Q: Which surface of the target does the binder cover? The target is a Fic-like C-terminal domain-containing protein from Bacteroidales, and the binder is a nanobody, numbered sequentially along its chain.

Target: MRNQSLQTAQIPPHHYPTTDTVTDTVTDTVADTVKALLEVMGDRIMSRSEIMQELGLKHKTHFLESYLNPAIQLGLIEPTKKPNHPRQKYRQKKSKI

Starting nanobody: QVQLVETGGGLVQAGGSLRLSCAASGNTFGLTIMGWYRQAPGKQRELVAAIDILDRTKYADSVQGRFTISRDNAKNAVYLQMNSLTPEDTAVYFCNAERGQPGIGAEPEEYWGQGTQVTVSS

Computed backbone of the complex, before any changes:
């Protein structure tokens, strides 16, 4: 069993993939941002850049804090390579649903 | 560190309806799956319905079409609408929640309520 910390900063908001606006003041819950991330990923194994592009996000810090890190911390996605791997990719963890 | 409290159980006539509610309190961040199990006397506890953060659902075959699970993420609550009840639905119904854990292969933490009795008379 691996007890690996995430190579991440943290926090979320959520946003729909077609919008990259300065007014990302949409009052989103962690559930909404993580849901959007999971929907674009599907069953694919994707890098941060690929996920970010599918979400239509241009600001890396915003993506990491609002989408990626929360999904990792919730245990909904997991890395596919060792910690700090330069070409890290992620996939959805299996769910009993 | 998470408490689950069920309400809405009771006695109902066959063909009737009940709505169960479960509220989570305490450290509720990250409860990614919530659901209902039931246990009749002398039987193993079985999944009735579950719902995840994407609103994907799973139902036992015996309740499909009659029961509907829903959740309110803002309230950390899950609900079970139970229609067309039969005596075979008589059981203690338990709320269940899972907190996902980071890390490759990490198992979720599980939490259980105390149970609420549902009795369906013929």
């Amino acid at each position: 069993m691996r007890n690996q910390s995430l190579q991440t900063a943290q926090i979320p908001p959520h946003h729909y993939p077609t919008t990259d606006t300065v007014t990302d003041t949409v009052t989103d819950t962690v559930a909404d941002t993580v849901k959007a991330l999971l929907e674009v990923m599907g069953d694919r194994i994707m890098s941060r850049s690929e996920i970010m592009q599918e979400l239509g996000l241009k600001h890396k810090t915003h993506f990491l804090e609002s989408y990626l890190n929360p999904a990792i911390q919730l245990g909904l996605i997991e890395p596919t390579k060792k910690p700090n791997h330069p070409r890290q990719k992620y996939r959805q963890k299996k769910s009993k649903i | 560190q998470v408490q689950l409290v069920e309400t809405g159980g009771g006695l109902v006539q066959a063909g009737g309806s009940l709505r169960l509610s479960c509220a989570a309190s305490g450290n509720t961040f990250g409860l990614t799956i919530m659901g209902w199990y039931r246990q009749a006397p002398g039987k193993q506890r079985e999944l009735v319905a579950a719902i995840d953060i994407l609103d994907r659902t799973k139902y036992a075959d015996s309740v499909q079409g009659r029961f509907t699970i829903s959740r309110d993420n803002a309230k950390n609550a899950v609900y079970l609408q139970m229609n067309s009840l039969t005596p075979e639905d008589t059981a203690v119904y338990f709320c269940n929640a899972e907190r996902g854990q980071p890390g490759i292969g990490a198992e979720p933490e599980e939490y259980w309520g105390q149970g609420t009795q549902v009795t369906v008379s013929s």

A: It covers a largely hydrophobic patch around target Leu38, Leu74 and Leu76, a short strand at Glu78 and Pro79, and a tail bearing Lys93, Lys96 and Ile97. All structures and binding effects here are inferred by computation, not observed.

Q: Binder Asp52 rests against target Ile97, and binder Ile104 against target Pro79. Is the D52F/I104F variant better, worse or a tie?

A: Far worse, by prediction. No reliable pose emerges, so contacts cannot show which phenylalanine is responsible.

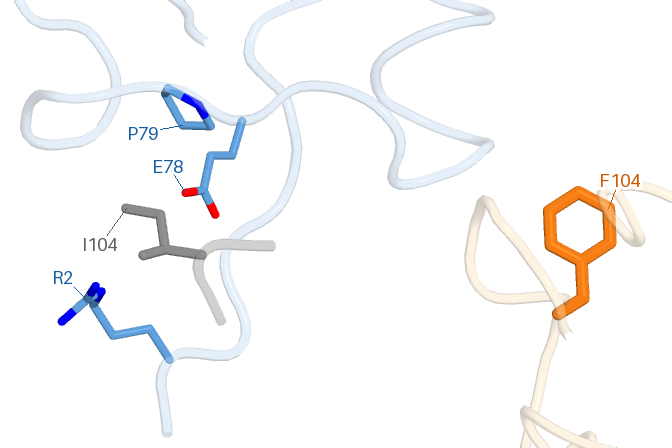
I104F overlaid on the parent pose near target Glu78 and Pro79, with the old side chain gray, the new orange and target residues blue. Throughout, dashed lines are the polar contacts of just the one model drawn; the text counts only contacts that most of the models share.

Q: In CDR3, Gln101 hydrogen-bonds through its backbone to target Lys93, and Ile104 meets target Pro79. What does Q101G/I104P do to affinity?

A: It reduces predicted affinity. The binder shifts: Gly101 makes a backbone bond with target Leu74, Pro104 only grazes target Lys93, and hydrogen bonds to target Lys96 and Glu78 disappear. Flexible glycine and rigid proline may together reshape the loop.

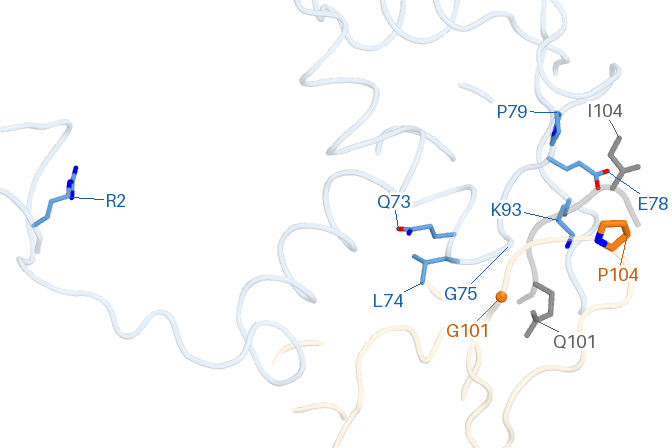
Q101G/I104P near target Leu74, Glu78, Pro79 and Lys93.

Q: G30L/D52N/G100R replaces two glycines that skim target Leu74, plus the aspartate against target Ile97. Is it a stronger binder?

A: No, it is predicted to be weaker. Its placement is uncertain, leaving the cause open.

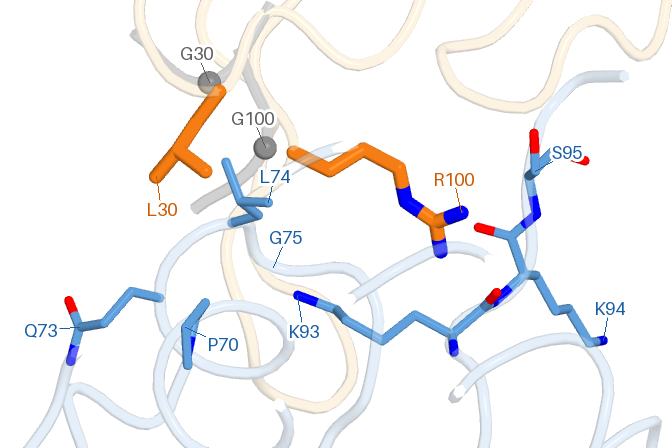
G30L and G100R overlaid on the parent pose near target Gln73, Leu74 and Lys93.

Q: Binder Thr32 lies against target Leu74 and Leu76, while binder Gly100 brushes target Gln73 to Gly75. Is T32F/G100D likely to hurt the interaction?

A: Yes, severely in the model, with no dependable pose. The ring may crowd the leucines, or the aspartate may bury an unpaired charge.

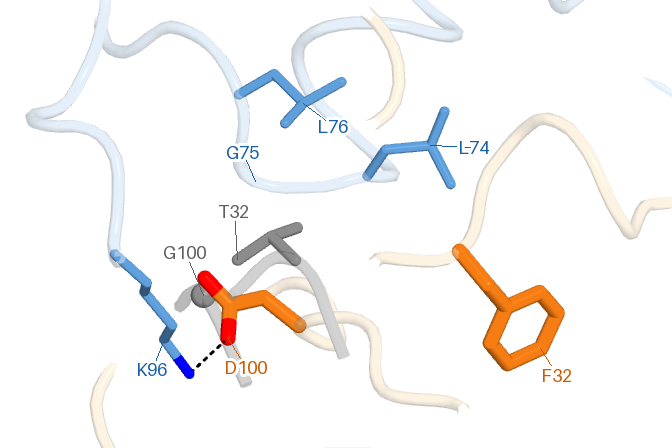
T32F/G100D near target Leu74, Gly75 and Leu76.

Q: Binder Ile33 contacts target Lys96 and Ile97, while binder Asn96 and Gly100 make only glancing contact. How would you tag I33V/N96F/G100D: better, worse or tie?

A: Worse, as computed. Without a trustworthy pose, contacts offer no explanation.

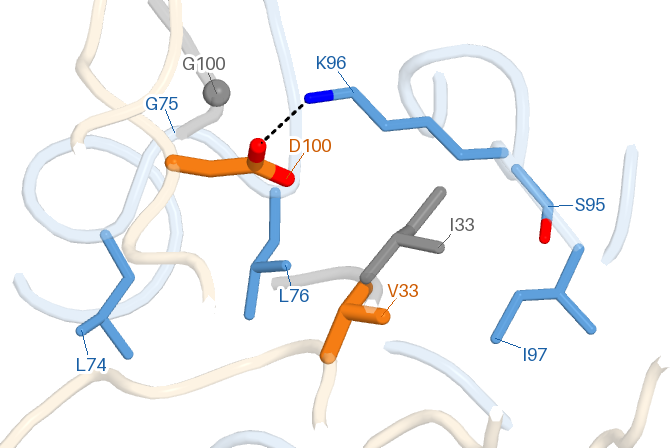
I33V and G100D near target Leu74, Lys96 and Ile97.

Q: Leu54 in CDR2 sits against target Lys35 and Leu38, and binder Ile104 against target Pro79. How does L54E/I104M affect affinity?

A: Predicted affinity drops sharply, and no clear pose remains. Glutamate may suit the greasy surface at target Leu38 poorly despite the nearby lysine, though methionine could contribute.

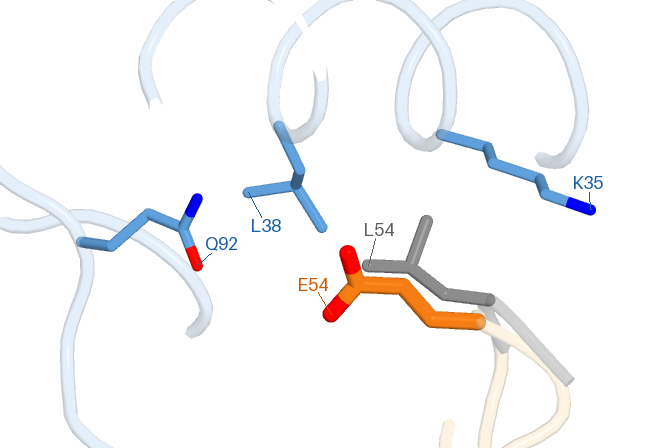
L54E near target Lys35 and Leu38.

Q: Binder Gly30 and Ile53 lightly touch the hydrophobic patch, and binder Gln101 bonds to target Lys93. Does G30L/I53F/Q101Y bind more strongly?

A: No, modelled binding is weaker. Leu30 packs against target Gln73 and Leu74, Phe53 against target Val30, Ala31 and Leu74, and Tyr101 bonds to target Lys93. But the pose moves, costing binder Thr32 its leucine packing and binder Tyr37 its bond to target Lys96. The new contacts may displace more useful ones.

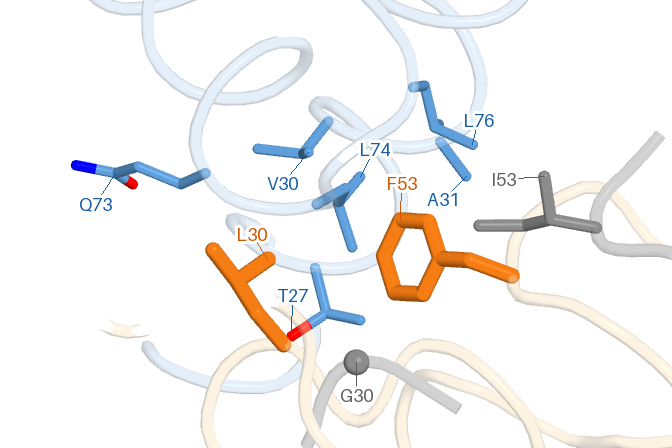
G30L and I53F near target Val30, Ala31, Gln73 and Leu74.

Q: Binder Glu98 forms a salt bridge with target Lys96, and the backbone of binder Gly105 bonds to target Glu78. Would E98W/G105R hurt?

A: Yes, the predicted loss is large, with no settled pose. Tryptophan cannot keep the salt bridge, and arginine may also disturb the loop.

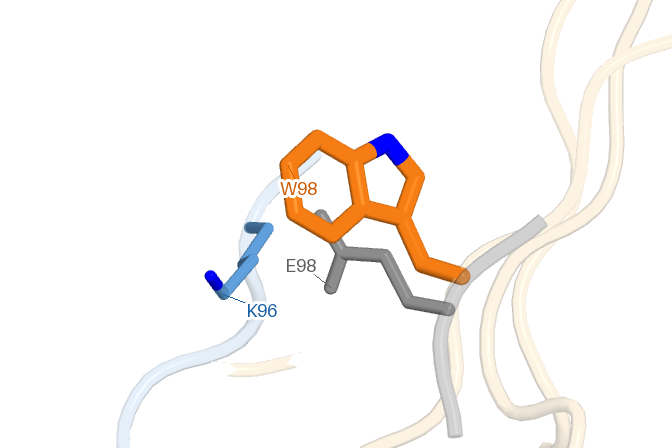
E98W beside target Lys96.

Q: L54R/P102R/G105S changes residues touching target Lys35 and Leu38, Ile72 and Gln73, and Glu78, respectively. Better, worse or tie?

A: Far worse in the prediction, and the binder cannot be placed reliably. Repulsion between Arg54 and target Lys35 is one possible contributor.

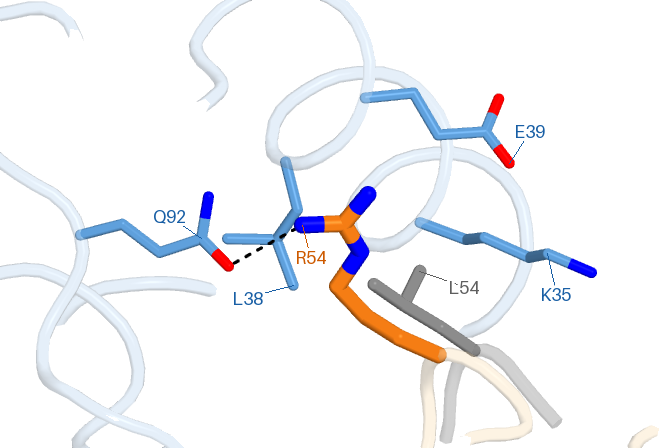
L54R near target Lys35, Leu38 and Glu39.

Q: Binder Thr32 touches target Leu74 and Leu76, and binder Ile104 touches target Pro79. What does T32I/I104R do to affinity?

A: It raises predicted affinity, and this becomes the parent sequence. Ile32 keeps both leucine contacts with a wholly nonpolar side chain. Arg104 lies against target Thr80 and hydrogen-bonds to its backbone, despite the like charge of nearby target Arg91. Either replacement, or both, could explain the gain.

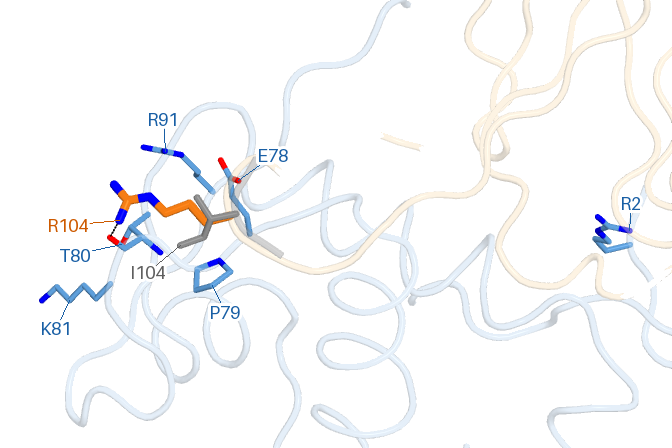
I104R near target Pro79, Thr80 and Arg91.

Q: P102Y/R104P replaces that arginine and the proline against target Ile72 and Gln73. Is this variant stronger?

A: No, it is expected to be weaker. Tyr102 merely brushes target Gln73, and Pro104 has no lasting contact. The shifted binder gains a salt bridge from its Asp55 to target Lys35 but loses hydrogen bonds to target Lys96. Moving the proline probably alters the loop's shape.

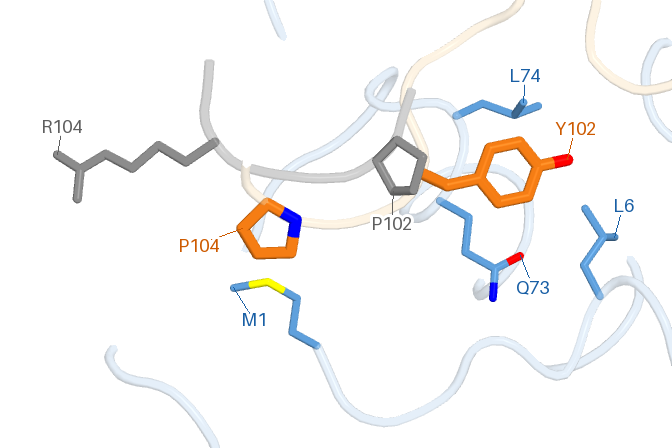
P102Y/R104P near target Gln73 and Leu74, with the parent overlaid on the new pose.

Q: Binder Arg56 just reaches target Gln92 and Ile97, and binder Gly100 skims target Gln73 to Gly75. Is R56L/G100T likely to do harm?

A: Yes, considerable harm is predicted, with no credible pose. Position 100 may need glycine's small size or backbone freedom, although this variant does not isolate it.

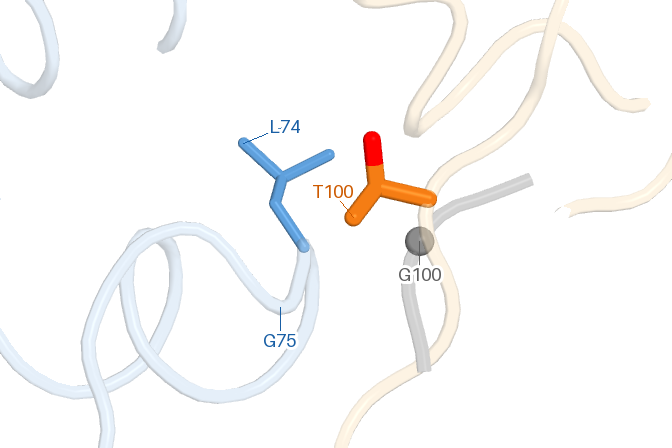
G100T near target Leu74 and Gly75.

Q: Phe29 in CDR1 contacts target Leu74, and binder Leu54 contacts target Lys35 and Leu38. Which tag fits F29Y/L54F: better, worse or tie?

A: Better, by prediction, so both join the parent sequence. Phe54 keeps the old contacts and adds target Ala31, Val34 and Leu76, plausibly filling the hydrophobic patch more fully. Tyr29 retains target Leu74, and both it and binder Thr28 bond to the backbone of target Asp24.

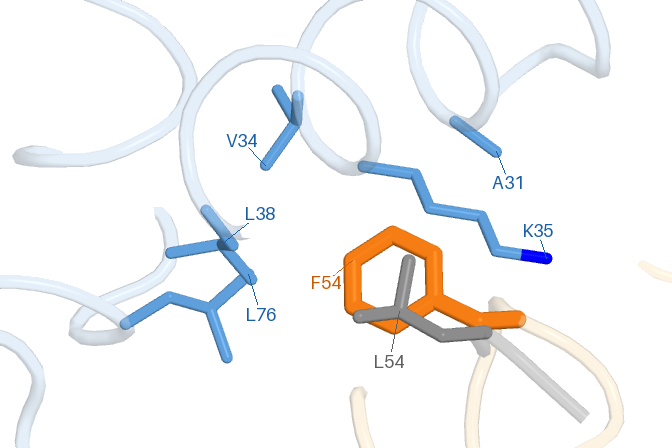
L54F among target Ala31, Val34, Lys35, Leu38 and Leu76.

Q: T28H/F54D/G103R changes that threonine, that phenylalanine and a glycine whose backbone bonds to target Lys93. What happens to affinity?

A: Computed affinity falls steeply, and the pose is unresolved. Putting a charged aspartate on the hydrophobic patch is a likely cost, though the other replacements may add to it.

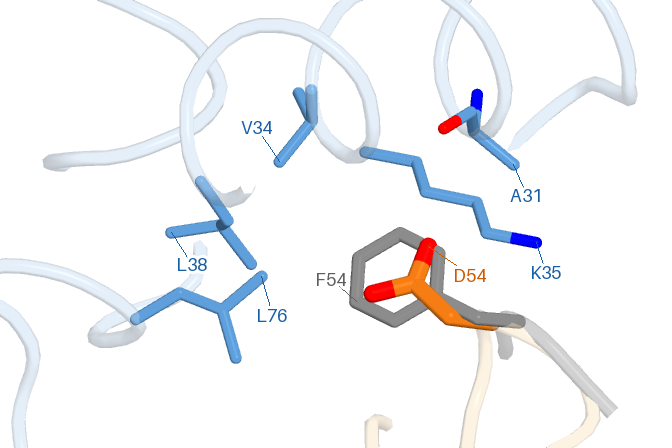
F54D overlaid on the parent pose near target Val34, Leu38 and Leu76.

Q: Binder Gln101 bonds to target Lys93, and binder Pro102 rests on target Ile72. Is Q101G/P102W a stronger binder?

A: No, it is predicted to be much weaker. Gly101 makes a backbone bond with target Gly75, and Trp102 hardly reaches target Lys93. As the pose shifts, binder Gly103 and Arg104 lose their bonds to target Lys93 and Thr80, again suggesting that loop shape matters.

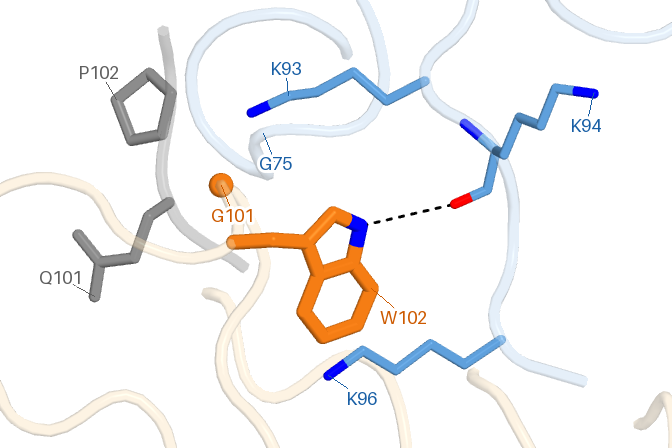
Q101G/P102W near target Gly75 and Lys93, with the parent overlaid on the new pose.

Q: Binder Gly103 and Ala106 both hold target Lys93 through their backbones. Is G103L/A106I likely to hurt?

A: Yes, modelled binding weakens. Both bonds persist, so the contacts do not explain the loss; the bulkier residues might strain the loop.

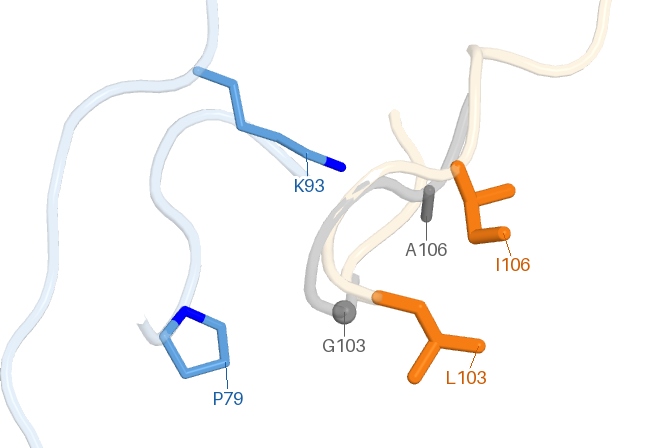
G103L/A106I near target Pro79 and Lys93.

Q: Binder Thr28 and Tyr29 bond to target Asp24, and binder Phe54 spans the hydrophobic patch. Is T28H/Y29L/F54L better, worse or tied?

A: Worse, in the model. His28 and Leu29 make no stable contact, and Leu54 fails to reach target Val34 and Leu76. Losses at either site could account for it.

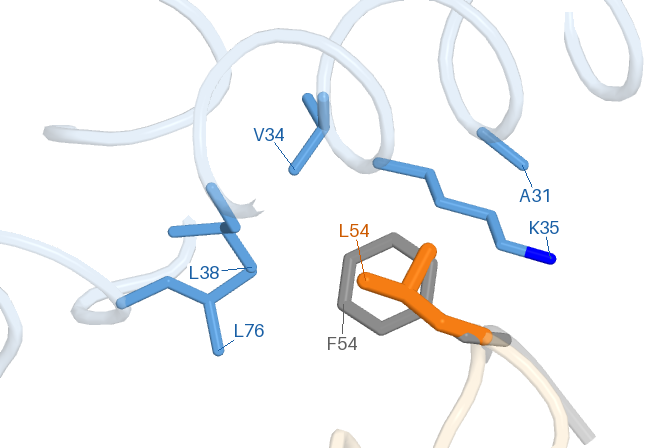
F54L among target Ala31, Val34, Lys35, Leu38 and Leu76.

Q: Binder Gly26 and Glu110 have no persistent contact in the parent sequence, while binder Gln101 bonds to target Lys93. What does G26R/Q101V/E110D do to affinity?

A: It raises computed affinity, and all three are kept. Arg26 grazes target Thr23 to Thr25, Val101 preserves the backbone bond, and Asp110 has no steady partner. Binder Tyr29 gains target Val26 and framework Ala74 bonds to target Thr25, while binder Thr28 loses its bond. A closer fit to this target loop may help, but no single replacement can be credited.

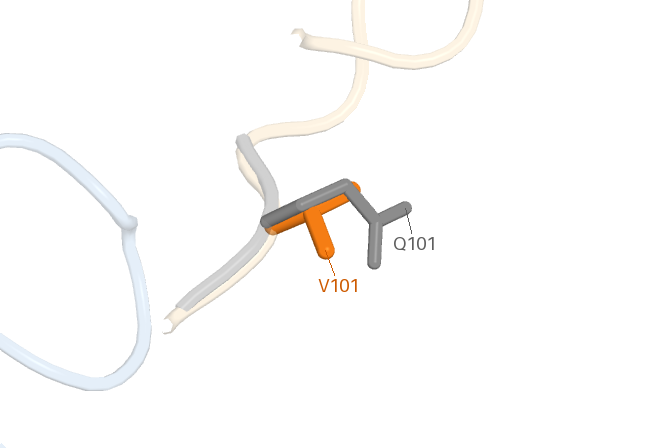
Q101V, with no target residue close enough to draw.

Q: Which design is best overall?

A: The one carrying G26R/F29Y/T32I/L54F/Q101V/I104R/E110D. It is predicted to bind far better than the start, with a confidently modelled interface.

Final nanobody: QVQLVETGGGLVQAGGSLRLSCAASRNTYGLIIMGWYRQAPGKQRELVAAIDIFDRTKYADSVQGRFTISRDNAKNAVYLQMNSLTPEDTAVYFCNAERGVPGRGAEPEDYWGQGTQVTVSS

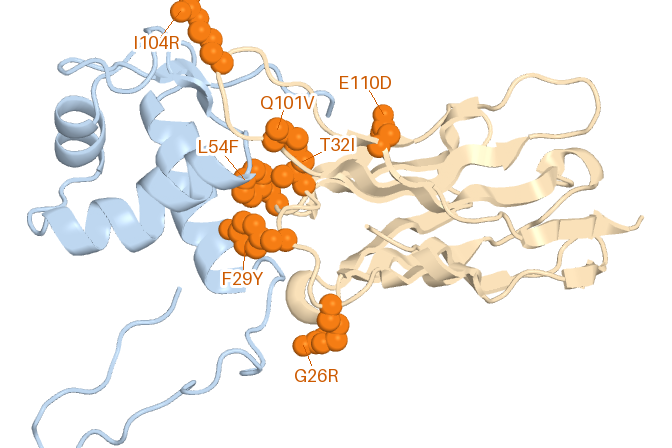
The final complex, with the target pale blue, the binder pale orange and side chains changed from the start as orange spheres.

Q: What does this target want from a binder?

A: The predictions favor nonpolar side chains on the hydrophobic patch: binder Ile32 against target Leu74 and Leu76, and binder Phe54 across target Ala31, Val34 and Leu38. Binder Tyr29 links that patch to the target loop around Asp24. At the tail, they favor keeping binder Glu98 paired with target Lys96, and binder Ile33 and Asp52 against target Ile97.

CDR3 works largely through its backbone, with positions 101, 103 and 106 holding target Lys93 and position 105 holding target Glu78. The favored loop keeps Pro102, its glycines and small Ala106, accepts valine at 101, and reaches target Thr80 with Arg104.

The predictions disfavor variants with charge at binder position 54, glycine at 101, proline at 104, or more bulk at the small CDR3 positions. Because the replacements come in combinations, each single-position preference remains an inference.